User: The target is a bacterial DUF1330 domain-containing protein.

Target sequence: MSEKTLMIVNAVLNPEEKEAFTYYSAQSTPLFKNAGAKPIGKYKITENIVGDKKLQVVVVMEFPNSQVITDVFESEAYKALLPFRDKAFINLNVYIGN

Starting nanobody: QLQLVESGGGLVQAGGSLRLSCTASGSVAIMGWFRQGPGKEREFVAVILVKSGKAYYVDSVKGRFTISRDNAKNTLYLQMNSLKSEDTAVYYCAADVDEYNIPIDYWGKGTRVTVSS

Backbone model:
Amino acid sequence: MSEKTLMIVNAVLNPEEKEAFTYYSAQSTPLFKNAGAKPIGKYKITENIVGDKKLQVVVVMEFPNSQVITDVFESEAYKALLPFRDKAFINLNVYIGN
Amino acid sequence: QLQLVESGGGLVQAGGSLRLSCTASGSVAIMGWFRQGPGKEREFVAVILVKSGKAYYVDSVKGRFTISRDNAKNTLYLQMNSLKSEDTAVYYCAADVDEYNIPIDYWGKGTRVTVSS
């Protein structure tokens, strides 16, 4: 059997939009926690060794399966956060892996 | 590891007031309150940024609840006024140590608030 499912978040925050980020973070946290998120790690990126793409933080969370992750992103509660997400991040990429 | 200890929960009549406290064991950048009502999922209540002192609330508590901090005691408060039965929940203190709080990582064990009609 494969290992448990991971959600991997690569983010660059918009420093001009701390209010939008704070609201997005506060509102989205319980959505993922209710879906069974368990923290694996949060990694502040201090330098690039290869490549020039900016990245500030990587967050890894474990979930029971990929369906619970996609259910959060498709939920009305999460969709209501999209205007704040669009302001809060210069770049945001979210991946499912294992 | 950062530890968060809540206190101040209890039984209160509708229309009454209650103040919750949460003490953090170390330095924090953000603190907040979340709650889980009977048969409901955990939800956001209020959050405060330690550096700026700016606070944010869920709409249903605006004007009734006030979040604040005593920086010297590293203690977070939630003043709850005009309490309603729908405010009945376990209230959780949450915090993170830096500005990269997606998600907010540290949680207390919770304190129970029961609002009687």

Model: All structures and outcomes here are computed predictions rather than measurements, so real binding may differ.

User: Numbering each chain sequentially, what happens with binder edits Tyr56 to Asn and Pro103 to Ala?

Model: Tyr56 touches target Glu19 and Thr22; Pro103 rests against target Thr29 and Met61. This variant is predicted to bind much more weakly. Asn56 shifts to target Tyr23 and Ala103 loses Thr29, so reduced packing at either site may contribute.

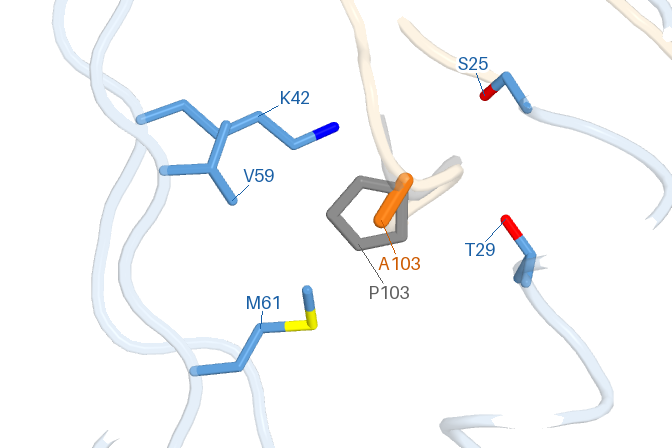
Pro103 to Ala (old side chain gray, new orange) near target Thr29, Lys42 and Met61 (blue). Dashes in these pictures mark polar contacts in a single prediction; only those that persist from model to model count as bonds in the text.

User: And Asn101 to His?

Model: Asn101 contacts target Phe21 and hydrogen-bonds to Ser25. The modelled interface improves, making this the current lead. His101 keeps the same partners, so the contacts do not explain the gain.

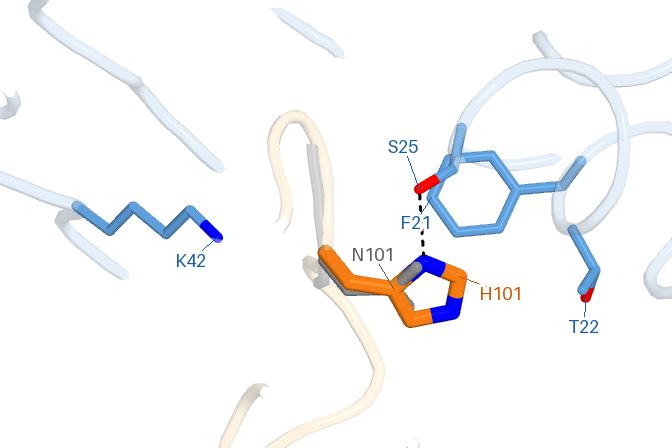
Asn101 to His beside target Phe21 and Ser25.

User: What about His101 to Glu with Asp105 to Glu?

Model: His101 meets target Phe21 and Ser25, while Asp105 forms a salt bridge with target Lys42. The result is a far poorer predicted binder. Both glutamates pair with Lys42, but position 101 leaves Phe21, suggesting that extra charge cannot replace that packing.

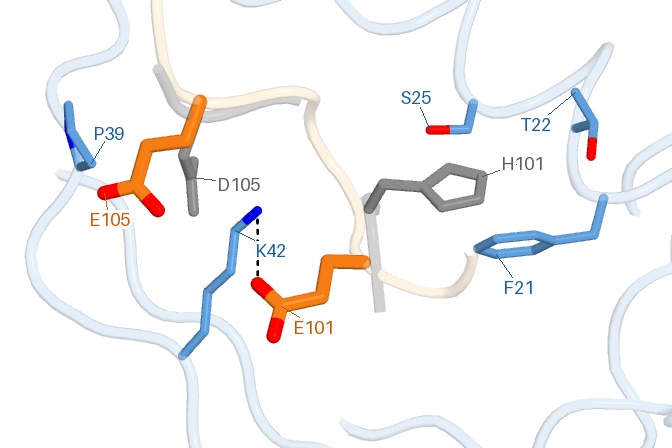
His101 to Glu and Asp105 to Glu around target Phe21, Pro39 and Lys42.

User: Ile104 to Asp with Asp105 to Ser?

Model: Ile104 makes a backbone hydrogen bond to target Thr29, and Asp105 pairs with target Lys42. These edits are predicted to destabilize the complex greatly. No reliable binding arrangement emerges, so blaming the relocated charge is only a guess.

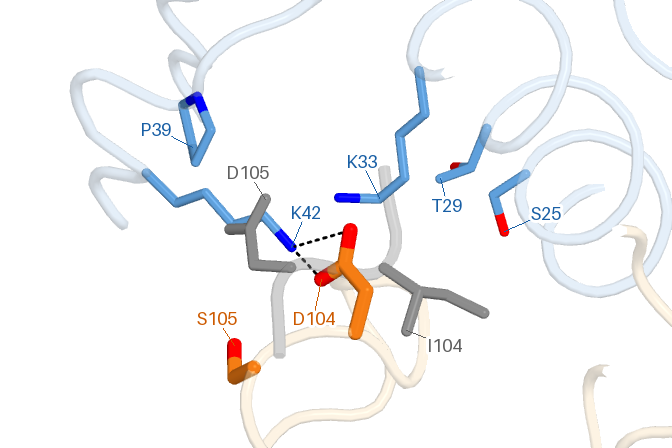
Ile104 to Asp and Asp105 to Ser near target Thr29 and Lys42.

User: How does Pro103 to Tyr fare?

Model: Pro103 touches target Thr29 and Met61, with a backbone bond to Lys42. Predicted binding is about unchanged, and proline stays. Tyrosine additionally reaches target Phe32, Lys33, Ala37 and Pro39, but neighbouring binder residues lose some contacts, perhaps cancelling the benefit.

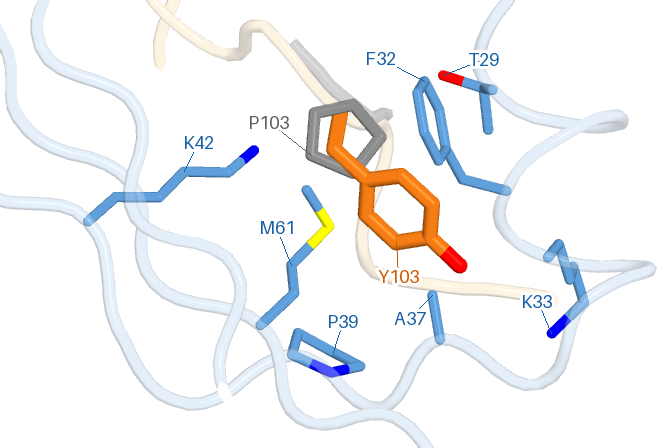
Pro103 to Tyr among target Thr29, Phe32, Pro39 and Met61.

User: His101 back to Asn, plus Asp105 to Arg?

Model: His101 engages target Phe21 and Ser25; Asp105 bridges to target Lys42. The modelled interface deteriorates sharply, and the binder cannot be placed with confidence. Since the starting design accommodates Asn101, repulsion between Arg105 and Lys42 is the likelier cause.

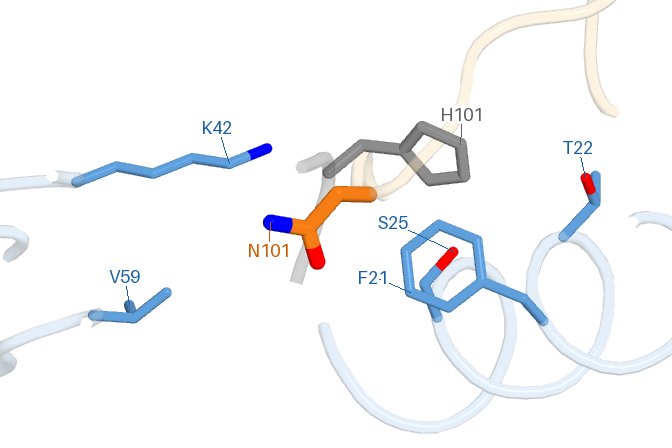
His101 to Asn near target Phe21 and Ser25.

User: Ile30 to Glu with His101 to Ser?

Model: Ile30 grazes target Thr22, and His101 lies against target Phe21 and Ser25. Much weaker binding is predicted. Glu30 remains peripheral, while Ser101 keeps the Ser25 hydrogen bonds but loses Phe21, which may account for part of the drop.

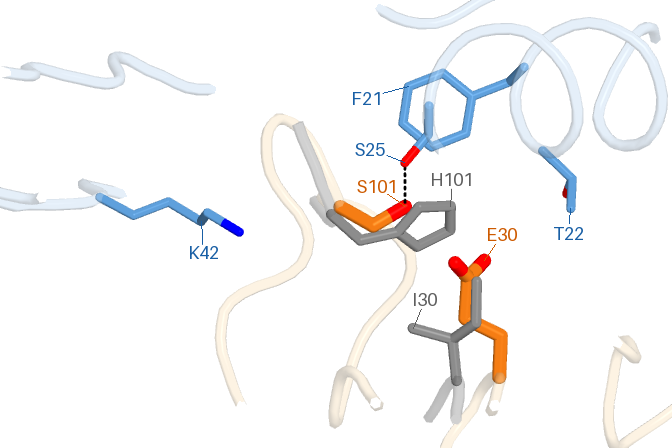
His101 to Ser and Ile30 to Glu with target Phe21, Thr22 and Ser25.

User: What if Ile30 to Glu accompanies Ile104 to Val?

Model: Ile30 skims target Thr22; Ile104 has its backbone bond to target Thr29. This is a much poorer predicted binder. Val104 keeps that bond, but binder His101 and Pro103 each lose a hydrogen bond. Glu30 is a suspect in both variants, though never tested alone.

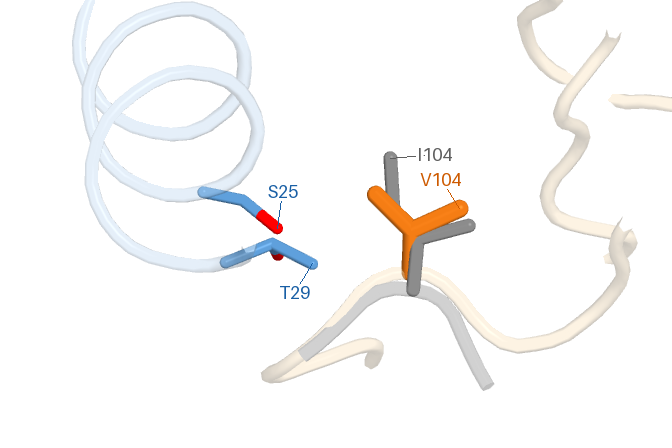
Ile104 to Val beside target Ser25 and Thr29.

User: Leu49 to Arg with Ile102 to Phe?

Model: Leu49 touches target Thr22, and Ile102 touches target Phe21 and Phe89. The variant is predicted to bind more tightly and becomes the current lead. Arg49 hydrogen-bonds to Thr22 and contacts target Lys18 despite their like charges. Phe102 nestles among target Phe21, Tyr24, Ser25, Phe32 and Met61, adding a backbone bond to Lys42. Its ring plausibly fills this largely aromatic pocket better, although either edit could drive the gain.

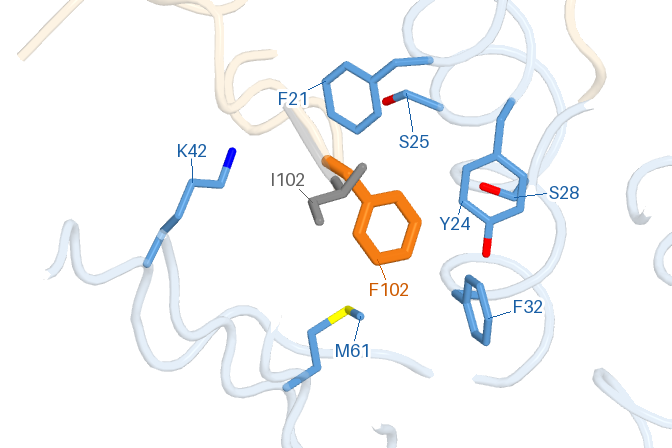
Ile102 to Phe among target Phe21, Tyr24, Phe32 and Met61.

User: Tyr100 to Leu with Phe102 to Ser?

Model: Tyr100 lies against target Leu13, Lys44 and Val57, while Phe102 occupies the aromatic pocket. The modelled interface deteriorates severely. Leu100 touches only target Lys44 and Gln56, and Ser102 just hydrogen-bonds to target Ser28. One polar contact probably cannot repay so much lost hydrophobic burial.

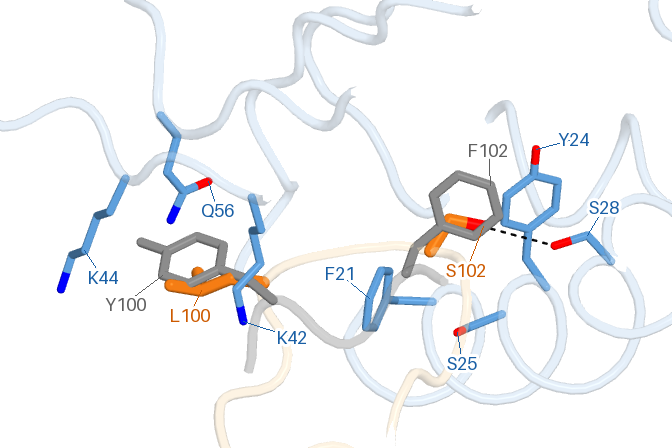
Phe102 to Ser and Tyr100 to Leu near target Phe21, Ser28, Lys44 and Gln56.

User: Ala29 to Tyr with Tyr56 to Lys?

Model: Ala29 has no consistent partner; Tyr56 now touches target Glu19, Thr22 and Tyr23. The pair gives a better predicted binder, which becomes the current lead. Lys56 stretches along target Tyr23, Gln27 and Phe84, whereas Tyr29 merely brushes target Lys18. Lysine's long, flexible chain may be responsible, but its effect is not isolated.

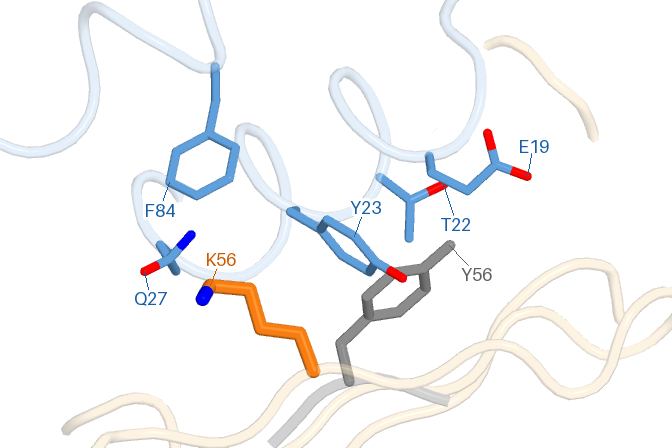
Tyr56 to Lys beside target Tyr23, Gln27 and Phe84.

User: Tyr29 to Pro with Pro103 to Gly?

Model: Tyr29 hardly reaches target Lys18; Pro103 contacts target Met61 and the Lys42 site through a backbone bond. Strong destabilization of the complex is predicted, with no dependable placement to inspect. Proline restricts a backbone and glycine loosens it, so altered loop shapes are a possible cause.

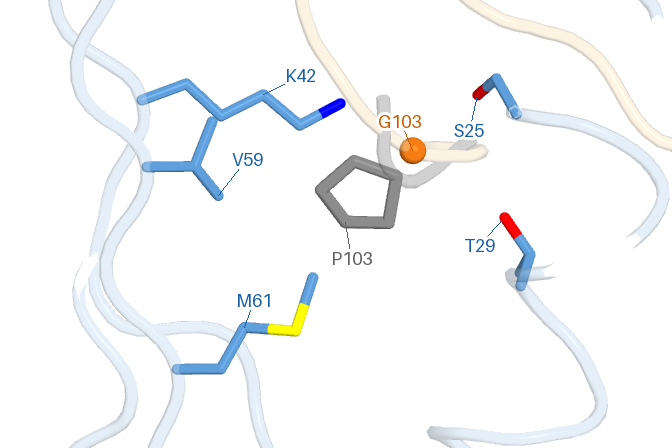
Pro103 to Gly near target Lys42 and Met61.

User: Lys56 to Thr with Phe102 to Leu?

Model: Lys56 spans target Tyr23, Gln27 and Phe84, and Phe102 sits in the pocket. This variant is predicted to bind more weakly. Thr56 retains only Tyr23; Leu102 gains target Phe89 but loses Phe32, Met61 and the Lys42 bond. Both smaller side chains seem to fill their sites less well.

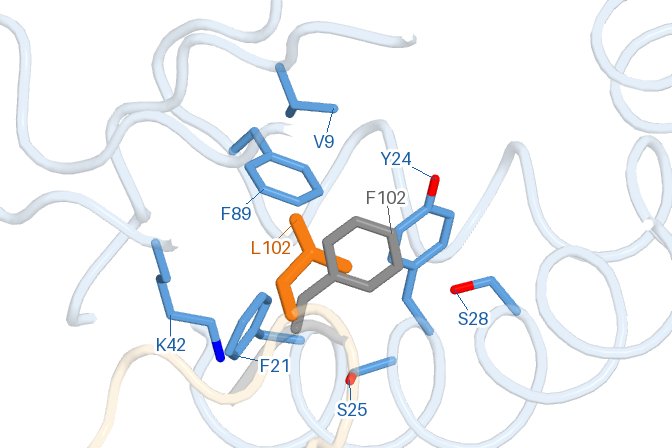
Phe102 to Leu among target Phe21, Tyr24 and Phe89.

User: His101 to Asn with Phe102 to Arg?

Model: His101 now contacts target Phe21, Thr22 and Ser25, next to Phe102 in the pocket. Predicted binding is far weaker, and the binder's position becomes uncertain. Burying a charge among hydrophobic residues is probably costly, on top of undoing the earlier histidine edit.

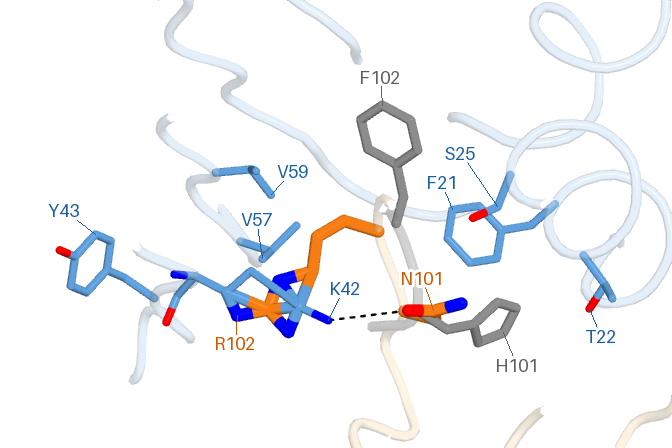
Phe102 to Arg and His101 to Asn near target Phe21, Thr22 and Ser25.

User: What does Ala55 to Arg do?

Model: Ala55 makes only glancing contact with target Tyr23. The modelled interface is essentially unchanged, so alanine stays. Arginine scarcely touches Tyr23 either, suggesting that this position contributes little.

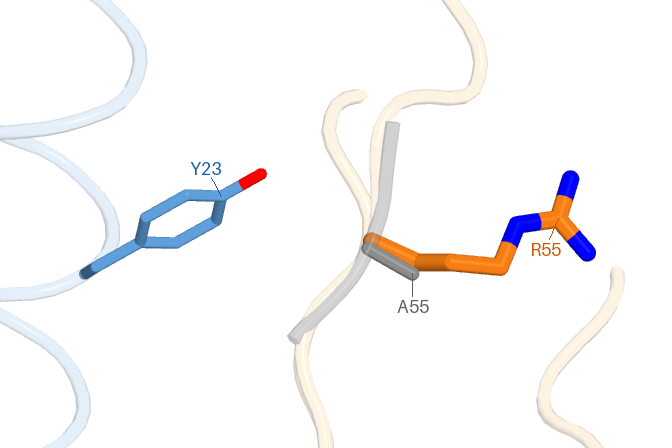
Ala55 to Arg beside target Tyr23.

User: Asp96 to Ser with Tyr100 to His?

Model: Asp96 forms a salt bridge with target Lys42; Tyr100 covers target Leu13, Lys44 and Val57. The edits are predicted to destabilize the complex substantially. His100 preserves tyrosine's contacts while Ser96 has no lasting partner, which points to the missing salt bridge without proving it.

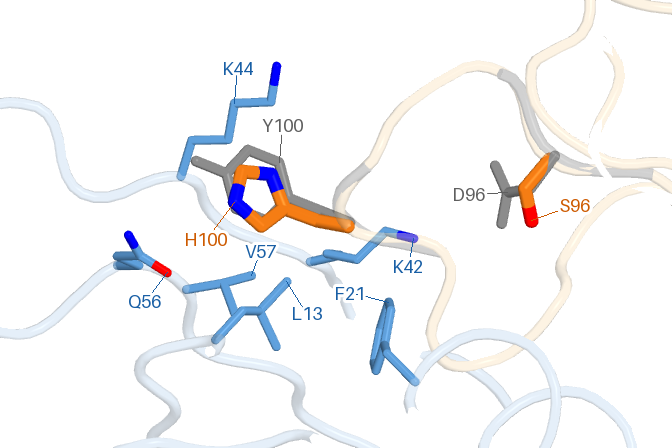
Tyr100 to His and Asp96 to Ser near target Leu13, Lys42, Lys44 and Val57.

User: Which design is best overall?

Model: The current lead, carrying Ala29 to Tyr, Leu49 to Arg, Tyr56 to Lys, Asn101 to His and Ile102 to Phe, is predicted to bind much more tightly than the starting nanobody.

Final sequence: QLQLVESGGGLVQAGGSLRLSCTASGSVYIMGWFRQGPGKEREFVAVIRVKSGKAKYVDSVKGRFTISRDNAKNTLYLQMNSLKSEDTAVYYCAADVDEYHFPIDYWGKGTRVTVSS

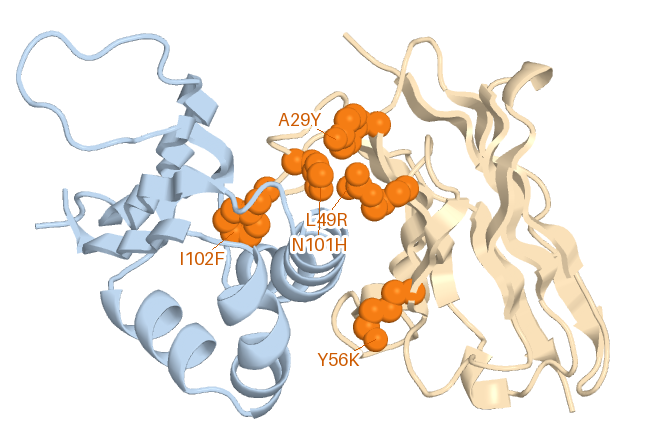
The final complex, with the target pale blue, the binder pale orange and changed side chains as orange spheres.

User: What does this target want from a binder?

Model: The predictions favor an interface centred on binder residues 96 to 105: Tyr100 for broad packing, His101 for combined packing and hydrogen bonding, an aromatic ring at 102, and Pro103 and Ile104 for backbone bonds. Binder Asp96 and Asp105 supply negative charge for target Lys42. Outside this loop, long side chains at binder positions 49 and 56, arginine and lysine, appear to suit the target helix around Thr22 and Tyr23.

The predictions argue against small polar or charged residues at binder position 102, shrinking 103, removing either aspartate, or placing glutamate at 30 or 101. These warnings come from paired edits, so each individual assignment remains an inference.